Interviewer: A helix-borne methionine, offering both its side chain and its backbone to a nanobody, marks this site on a Streptomyces phage tail assembly protein.

The target is: MNAVSFDDLMGEANEKYAALPLKTRAGKTVNLRSLAMLPKEGRKTAEVLLKSMNSEGNDDSDDGTDKAEKTIRDFLTVVADDSAAMRAEVKDYPLAVLMILVEKYSGGTQSGEASGSAA

The starting nanobody, numbered sequentially rather than by an antibody scheme, is: DVQLVESGGGLVQAGGSLRLSCAASGFNLGFYNAYWGRQAPGKGREWVSGIALLDDDTAYASSVKGRFTISRDNAKNTLYLQMNNLKPEDTALYYCARGFKALPGMIYWGQGTQVTVSS

Computed backbone of the complex, before any changes:
């Protein structure tokens, strides 16, 4: 029977857990990786950041919204394959644009099933 | 396109049970906090139950604790509310929602499903 290699396994993982490509305004493509494809420390950091969005802040505080926006920008930067380019791109995104990007990221990388290999 | 579509409402006798469903599309529901809320005639919308992003921690309003169970099936991208031992005061239009607790102004609500509990 045929042995599998790391390269074979990585190829299947990249199909199944495909990144979301983002074309930055500077012209570079940055890939937003699935949590499953991050190195262990990166994944832990991303999960902590995402879970912090479930924290209660001050109810009426403008600081609470600013912190939430920063957390989203930090999360997107952590999942990117080029942190510097990603940080520069999302630094001035309006909240609405950040939320649309998060929606697309969640649908593209978190559905669990690119399943191109399921034939 | 982002949608949340509730179903499973109806007329039920006091003491009965219903299971509400909320089908999500256009995003991955497991990436967000998900909620059930309700609005009785002549009253404001009240929070009923929530399930946390990633780890599925649950919370309930005191009026429904022990009788209602929130759950989520990420494979079907669907949120559920199992309602047992229903009472006439549970009569309301029930809505599902997704969002982040840190950004309450960015919560997205569905259109609702009617639950009517007769004595």
């Amino acid at each position: 029977m045929n042995a599998v290699s790391f390269d074979d396994l990585m190829g299947e993982a990249n199909e199944k857990y495909a990144a979301l490509p983002l074309k930055t305004r500077a012209g570079k493509t940055v890939n937003l990786r699935s949590l499953a494809m991050l190195p262990k420390e990166g994944r832990k950091t991303a999960e902590v950041l995402l879970k912090s969005m479930n924290s209660e802040g001050n109810d009426d505080s403008d600081d609470g919204t600013d912190k939430a926006e920063k957390t989203i920008r930090d999360f997107l930067t952590v999942v990117a394959d080029d942190s510097a380019a990603m940080r520069a791109e999302v630094k001035d995104y309006p909240l609405a644009v950040l939320m649309i990007l998060v929606e697309k990221y969640s649908g593209g990388t978190q559905s669990g099933e690119a399943s191109g290999s399921a034939a | 396109d982002v949608q949340l579509v509730e179903s499973g409402g109806g007329l039920v006798q006091a003491g009965g049970s219903l299971r509400l469903s909320c089908a999500a599309s256009g995003f991955n529901l497991g990436f967000y906090n998900a909620y059930w809320g309700r609005q009785a005639p002549g009253k404001g919308r009240e929070w009923v139950s929530g399930i946390a992003l990633l780890d599925d921690d649950t919370a309930y309003a005191s009026s429904v604790k022990g009788r209602f169970t929130i759950s989520r099936d990420n494979a079907k991208n669907t949120l559920y509310l199992q309602m047992n031992n229903l009472k006439p005061e549970d009569t309301a239009l029930y809505y599902c929602a997704r969002g982040f607790k840190a950004l309450p102004g960015m919560i997205y609500w569905g259109q609702g499903t009617q639950v009517t509990v007769s004595s």

How are replacements in the nanobody judged?

Designer: Their effects are inferred from modelled interfaces, so structures and outcomes alike are computed, not measured.

Interviewer: What happens with Tyr32→Lys and Phe100→Trp?

Designer: The mutant comes out behind in the prediction. Tyr32 in CDR1 only grazes the target, while Phe100 in CDR3 rests against target Met53 and Met99. Tryptophan may be too bulky there, but the mutant cannot be placed reliably.

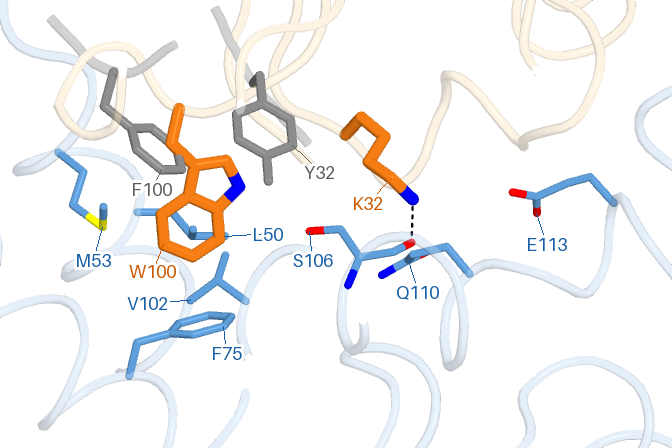
Phe100→Trp and Tyr32→Lys, with old side chains gray, new ones orange, and target residues including Met53 and Val102 blue. Each close-up shows one of several predicted models, with close polar atoms joined by dashes; the text follows the consensus of the predictions, so the two can differ.

Interviewer: And Phe31→Gly with Leu53→Val?

Designer: They are predicted to diminish binding. Phe31 lies against target Leu50, Tyr105 and Ser106, and Leu53 against target Leu50 and Lys51. The new contacts are uncertain, but both replacements remove nonpolar surface that probably covers that leucine.

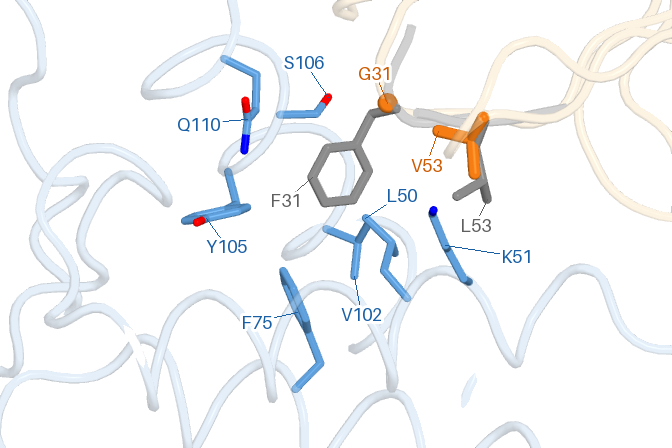
Phe31→Gly and Leu53→Val, overlaid on the earlier pose, near target Leu50, Lys51 and Tyr105.

Interviewer: What about Leu53→Phe with Ala102→Leu?

Designer: This is expected to be a weaker binder. Ala102 touches target Met53 and shares a backbone hydrogen bond with it. Both side chains grow, but without a dependable structure neither can be blamed.

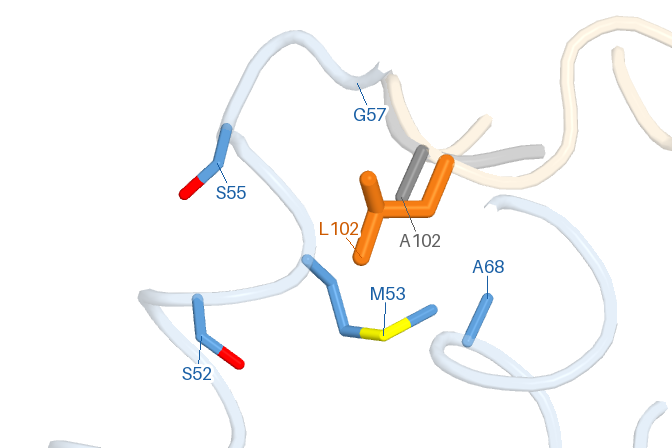
Ala102→Leu, overlaid on the earlier pose, near target Met53 and Ala68.

Interviewer: Asn28→Gln and Asn33→Tyr?

Designer: The prediction puts them behind. Asn28 makes a backbone hydrogen bond with target Ser106, and Asn33 hydrogen-bonds to target Asn54. Longer side chains might upset these spacings, though the geometry is unresolved.

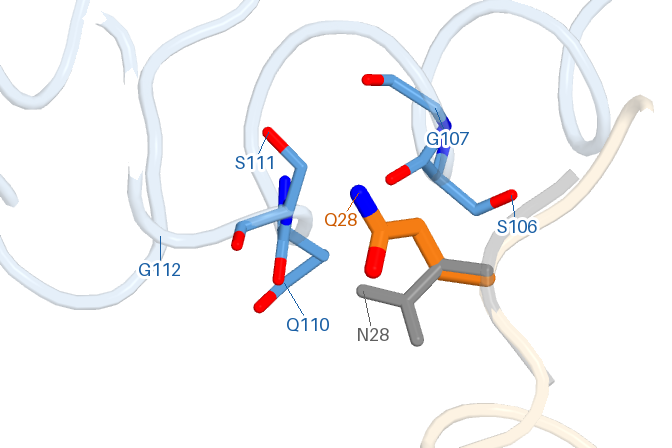
Asn28→Gln, overlaid on the earlier pose, near target Ser106 and Gln110.

Interviewer: How does Phe31→Leu fare alone?

Designer: It is predicted to diminish binding. Leucine's placement is unclear, but since it is also hydrophobic, the patch around target Leu50 and Tyr105 seems to prefer a broad aromatic ring.

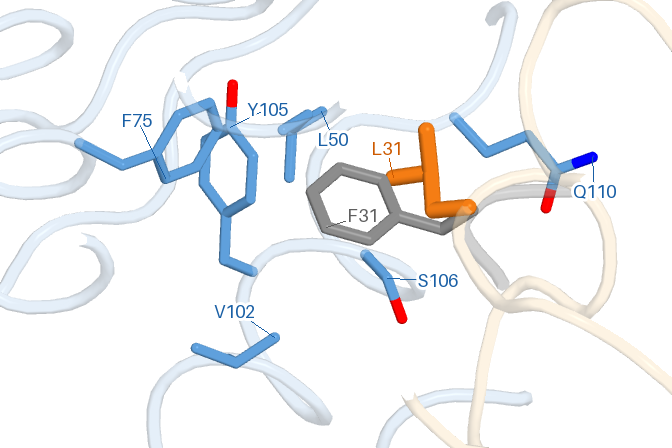
Phe31→Leu beside target Leu50, Tyr105 and Ser106.

Interviewer: And Ala52→Gln with Leu54→His, in CDR2?

Designer: A weaker binder is expected. Ala52 brushes target Asn54, and Leu54 leans on target Glu47 and Lys51. Leucine may suit their hydrocarbon stems better than histidine, though no trustworthy arrangement emerges.

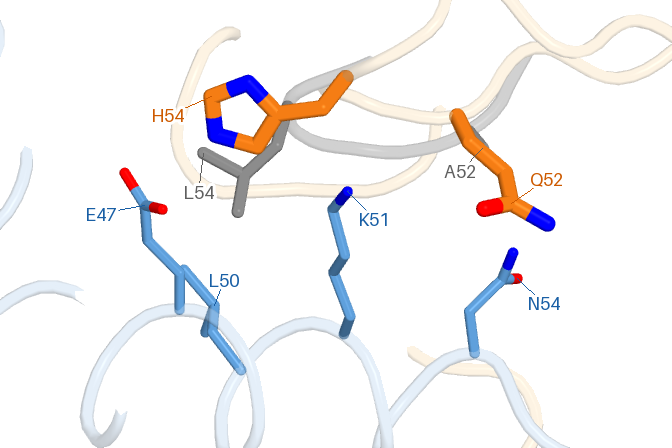
Leu54→His and Ala52→Gln, overlaid on the earlier pose, near target Glu47, Lys51 and Asn54.

Interviewer: What about Asn28→His with Phe100→Tyr?

Designer: This comes out ahead in the prediction and becomes the best design so far. His28 keeps the backbone hydrogen bond to target Ser106 and the contact with target Gln110. Tyr100 retains both target methionines and also reaches target Leu50. That wider packing may help, but neither replacement can take sole credit.

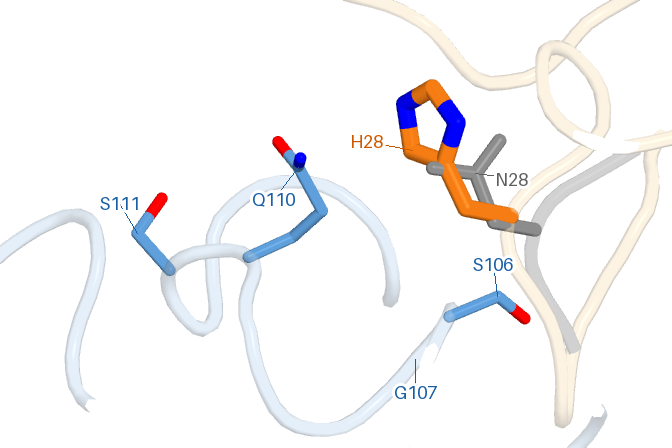
Asn28→His beside target Ser106 and Gln110.

Interviewer: On that background, what does Ala102→Glu do?

Designer: It is predicted to diminish binding sharply. Alanine sits against target Met53, and glutamate finds no reliable position. Burying a charge beside that nonpolar side chain is probably costly.

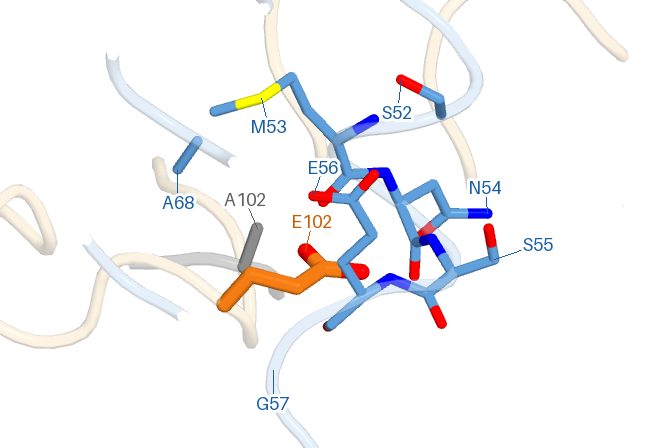
Ala102→Glu, overlaid on the earlier pose, near target Met53 and Glu56.

Interviewer: Asn33→Ser with Leu54→Pro?

Designer: The mutant falls far behind in the prediction. Its contacts are unknown, but serine may be too short to reach target Asn54. Proline could distort CDR2 while giving up leucine's packing against target Glu47, Leu50 and Lys51.

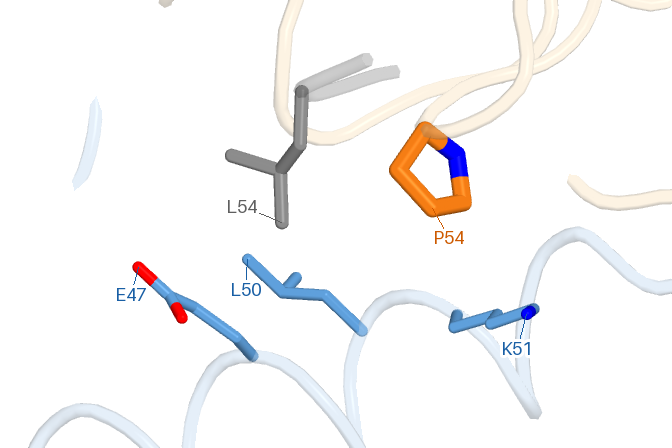
Leu54→Pro beside target Glu47, Leu50 and Lys51.

Interviewer: And His28→Asn with Lys101→Gly?

Designer: This is expected to be a much weaker binder. His28 bonds to target Ser106, while Lys101 pairs its backbone with target Met53 and touches target Asn54. Glycine might loosen that backbone, but the structure is uncertain and losing histidine may matter too.

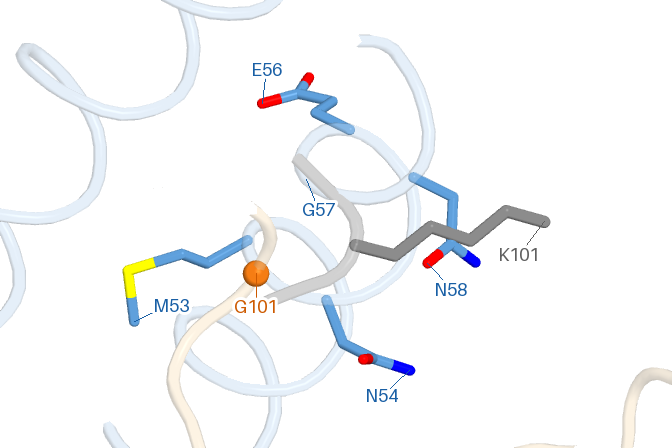
Lys101→Gly beside target Met53, Asn54 and Glu56.

Interviewer: What about His28→Ser with Phe31→Leu?

Designer: The pair is predicted to diminish binding. In the best design so far, Phe31 also reaches target Leu35, and both original residues touch target Ser106. No clear pose results, but losing the ring is a plausible cause.

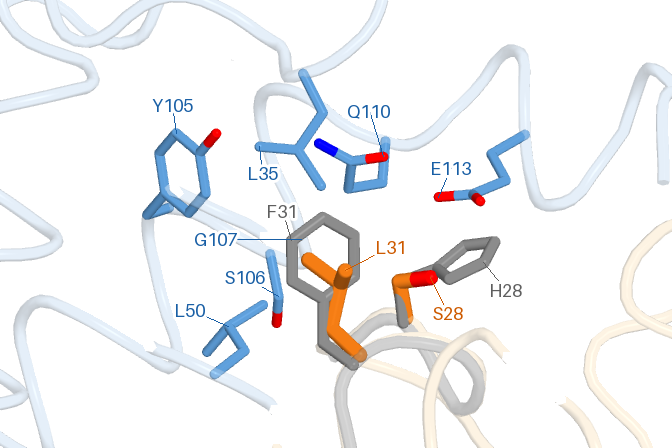
Phe31→Leu and His28→Ser beside target Leu35, Tyr105 and Ser106.

Interviewer: And His28→Asn with Phe31→Leu?

Designer: That comes out far behind in the prediction. The same contacts around target Ser106 are at stake, and they do not explain why the drop is larger with asparagine than with serine.

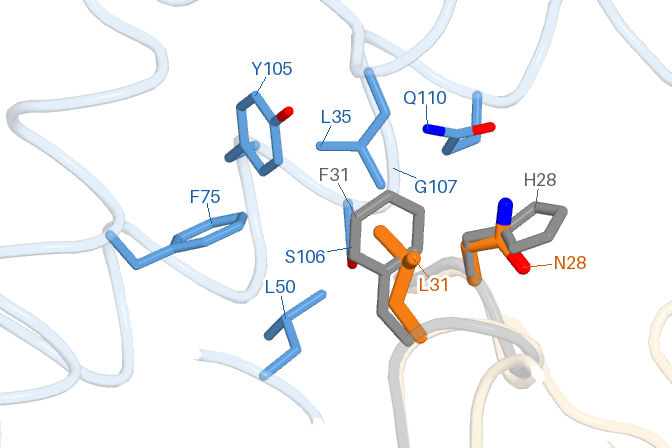
Phe31→Leu and His28→Asn beside target Leu50, Tyr105 and Ser106.

Interviewer: How about Phe27→His with Asn33→Tyr?

Designer: A much weaker binder is expected. Phe27 only skims target Glu103, Ser106 and Gly107, whereas Asn33 hydrogen-bonds to target Asn54. The new arrangement is unresolved. Each mutant lacking Asn33 fares worse, although always alongside another replacement.

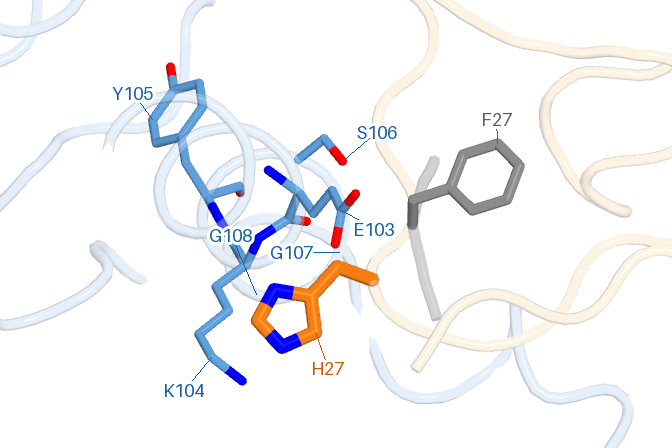
Phe27→His, overlaid on the earlier pose, near target Glu103, Ser106 and Gly107.

Interviewer: Phe31→Leu with Tyr100→Phe?

Designer: Together they are predicted to diminish binding greatly. Phe31 and Tyr100 both touch target Leu50, so the pair may uncover it from two sides, though the modelled complex is too uncertain to tell.

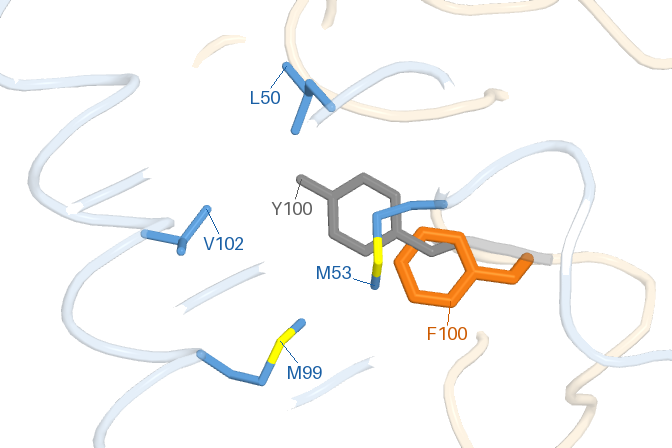
Tyr100→Phe, overlaid on the earlier pose, near target Leu50, Met53 and Met99.

Interviewer: And Asp55→Trp with Lys101→Asp?

Designer: The prediction places this behind. Tryptophan cannot keep Asp55's salt bridge with target Lys51, and Asp101 might be repelled by target Glu56. With no settled structure, both explanations are inferences.

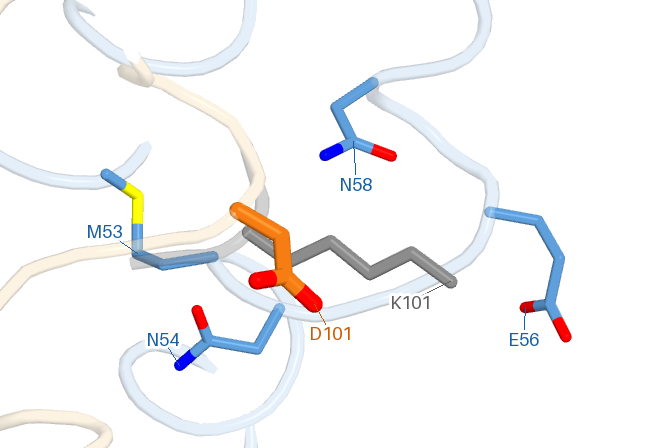
Lys101→Asp beside target Met53, Asn54 and Glu56.

Interviewer: What does Tyr32→Phe do?

Designer: It is predicted to boost binding, and it is carried forward. Tyrosine only grazes target Val102, Glu103 and Ser106, whereas phenylalanine packs against the first two. Removing the hydroxyl probably lets the ring settle closer. The gain comes despite His28 losing contact with target Gln110, and binder Leu103 with target Met99.

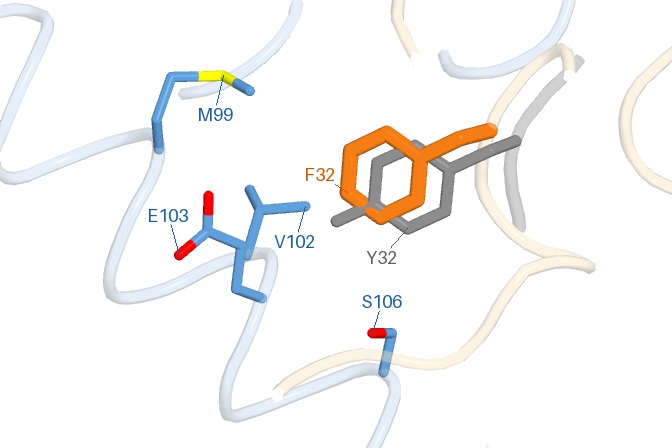
Tyr32→Phe beside target Val102, Glu103 and Ser106.

Interviewer: And Gly30→Leu with Ala102→Leu?

Designer: This is expected to be a much stronger binder, and both replacements stay. Gly30 has no steady contact, and Leu30 merely brushes target Gln110. Leu102 keeps alanine's backbone bond and packing with target Met53 while extending to target Lys67 and Ala68. Elsewhere, His28 regains target Gln110 and Phe32 loses target Val102.

Leu102's added nonpolar packing is a plausible explanation. However, the same replacement comes out behind when paired with Leu53→Phe in the starting design, so its own contribution remains unknown.

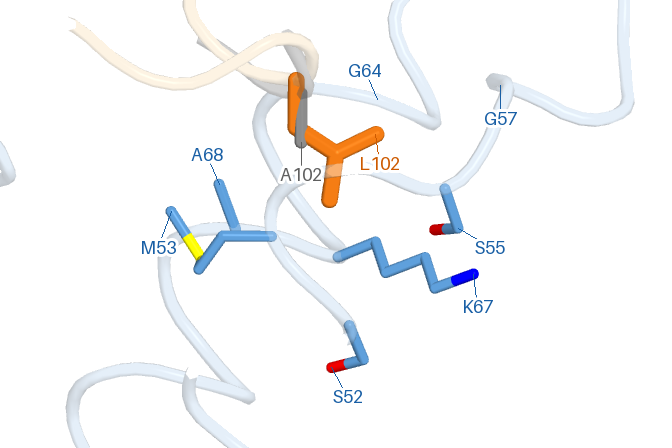
Ala102→Leu beside target Met53, Lys67 and Ala68.

Interviewer: Which design is best overall?

Designer: The one combining Asn28→His, Gly30→Leu, Tyr32→Phe, Phe100→Tyr and Ala102→Leu. It comes out far ahead of the start in the prediction, with a confidently modelled interface.

Its sequence is: DVQLVESGGGLVQAGGSLRLSCAASGFHLLFFNAYWGRQAPGKGREWVSGIALLDDDTAYASSVKGRFTISRDNAKNTLYLQMNNLKPEDTALYYCARGYKLLPGMIYWGQGTQVTVSS

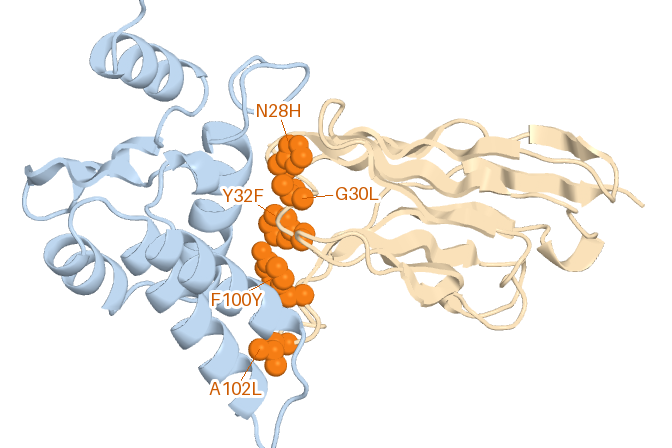
The final complex, with the target pale blue, the binder pale orange, and side chains differing from the start as orange spheres.

Interviewer: What does this target want from a binder?

Designer: The predictions favor nonpolar cover around target Met53 and Leu50. In CDR3, that means tyrosine at 100, leucines at 102 and 103, methionine at 106, and backbone hydrogen bonds from 101 and 102 to target Met53. In CDR1, they favor phenylalanine at 31 and 32, each supported by a single replacement, with His28 beside target Ser106.

The favored design also keeps its polar partners: binder Asn33, Asp55, Arg98 and Lys101 meet target Asn54, Lys51, Glu103 and Glu56, respectively.

The clearest things to avoid are a smaller side chain at binder position 31 and a negative charge at 102. Paired replacements argue more tentatively against altering the binder's Asn33, Lys101, or the CDR2 stretch from Leu53 to Asp55.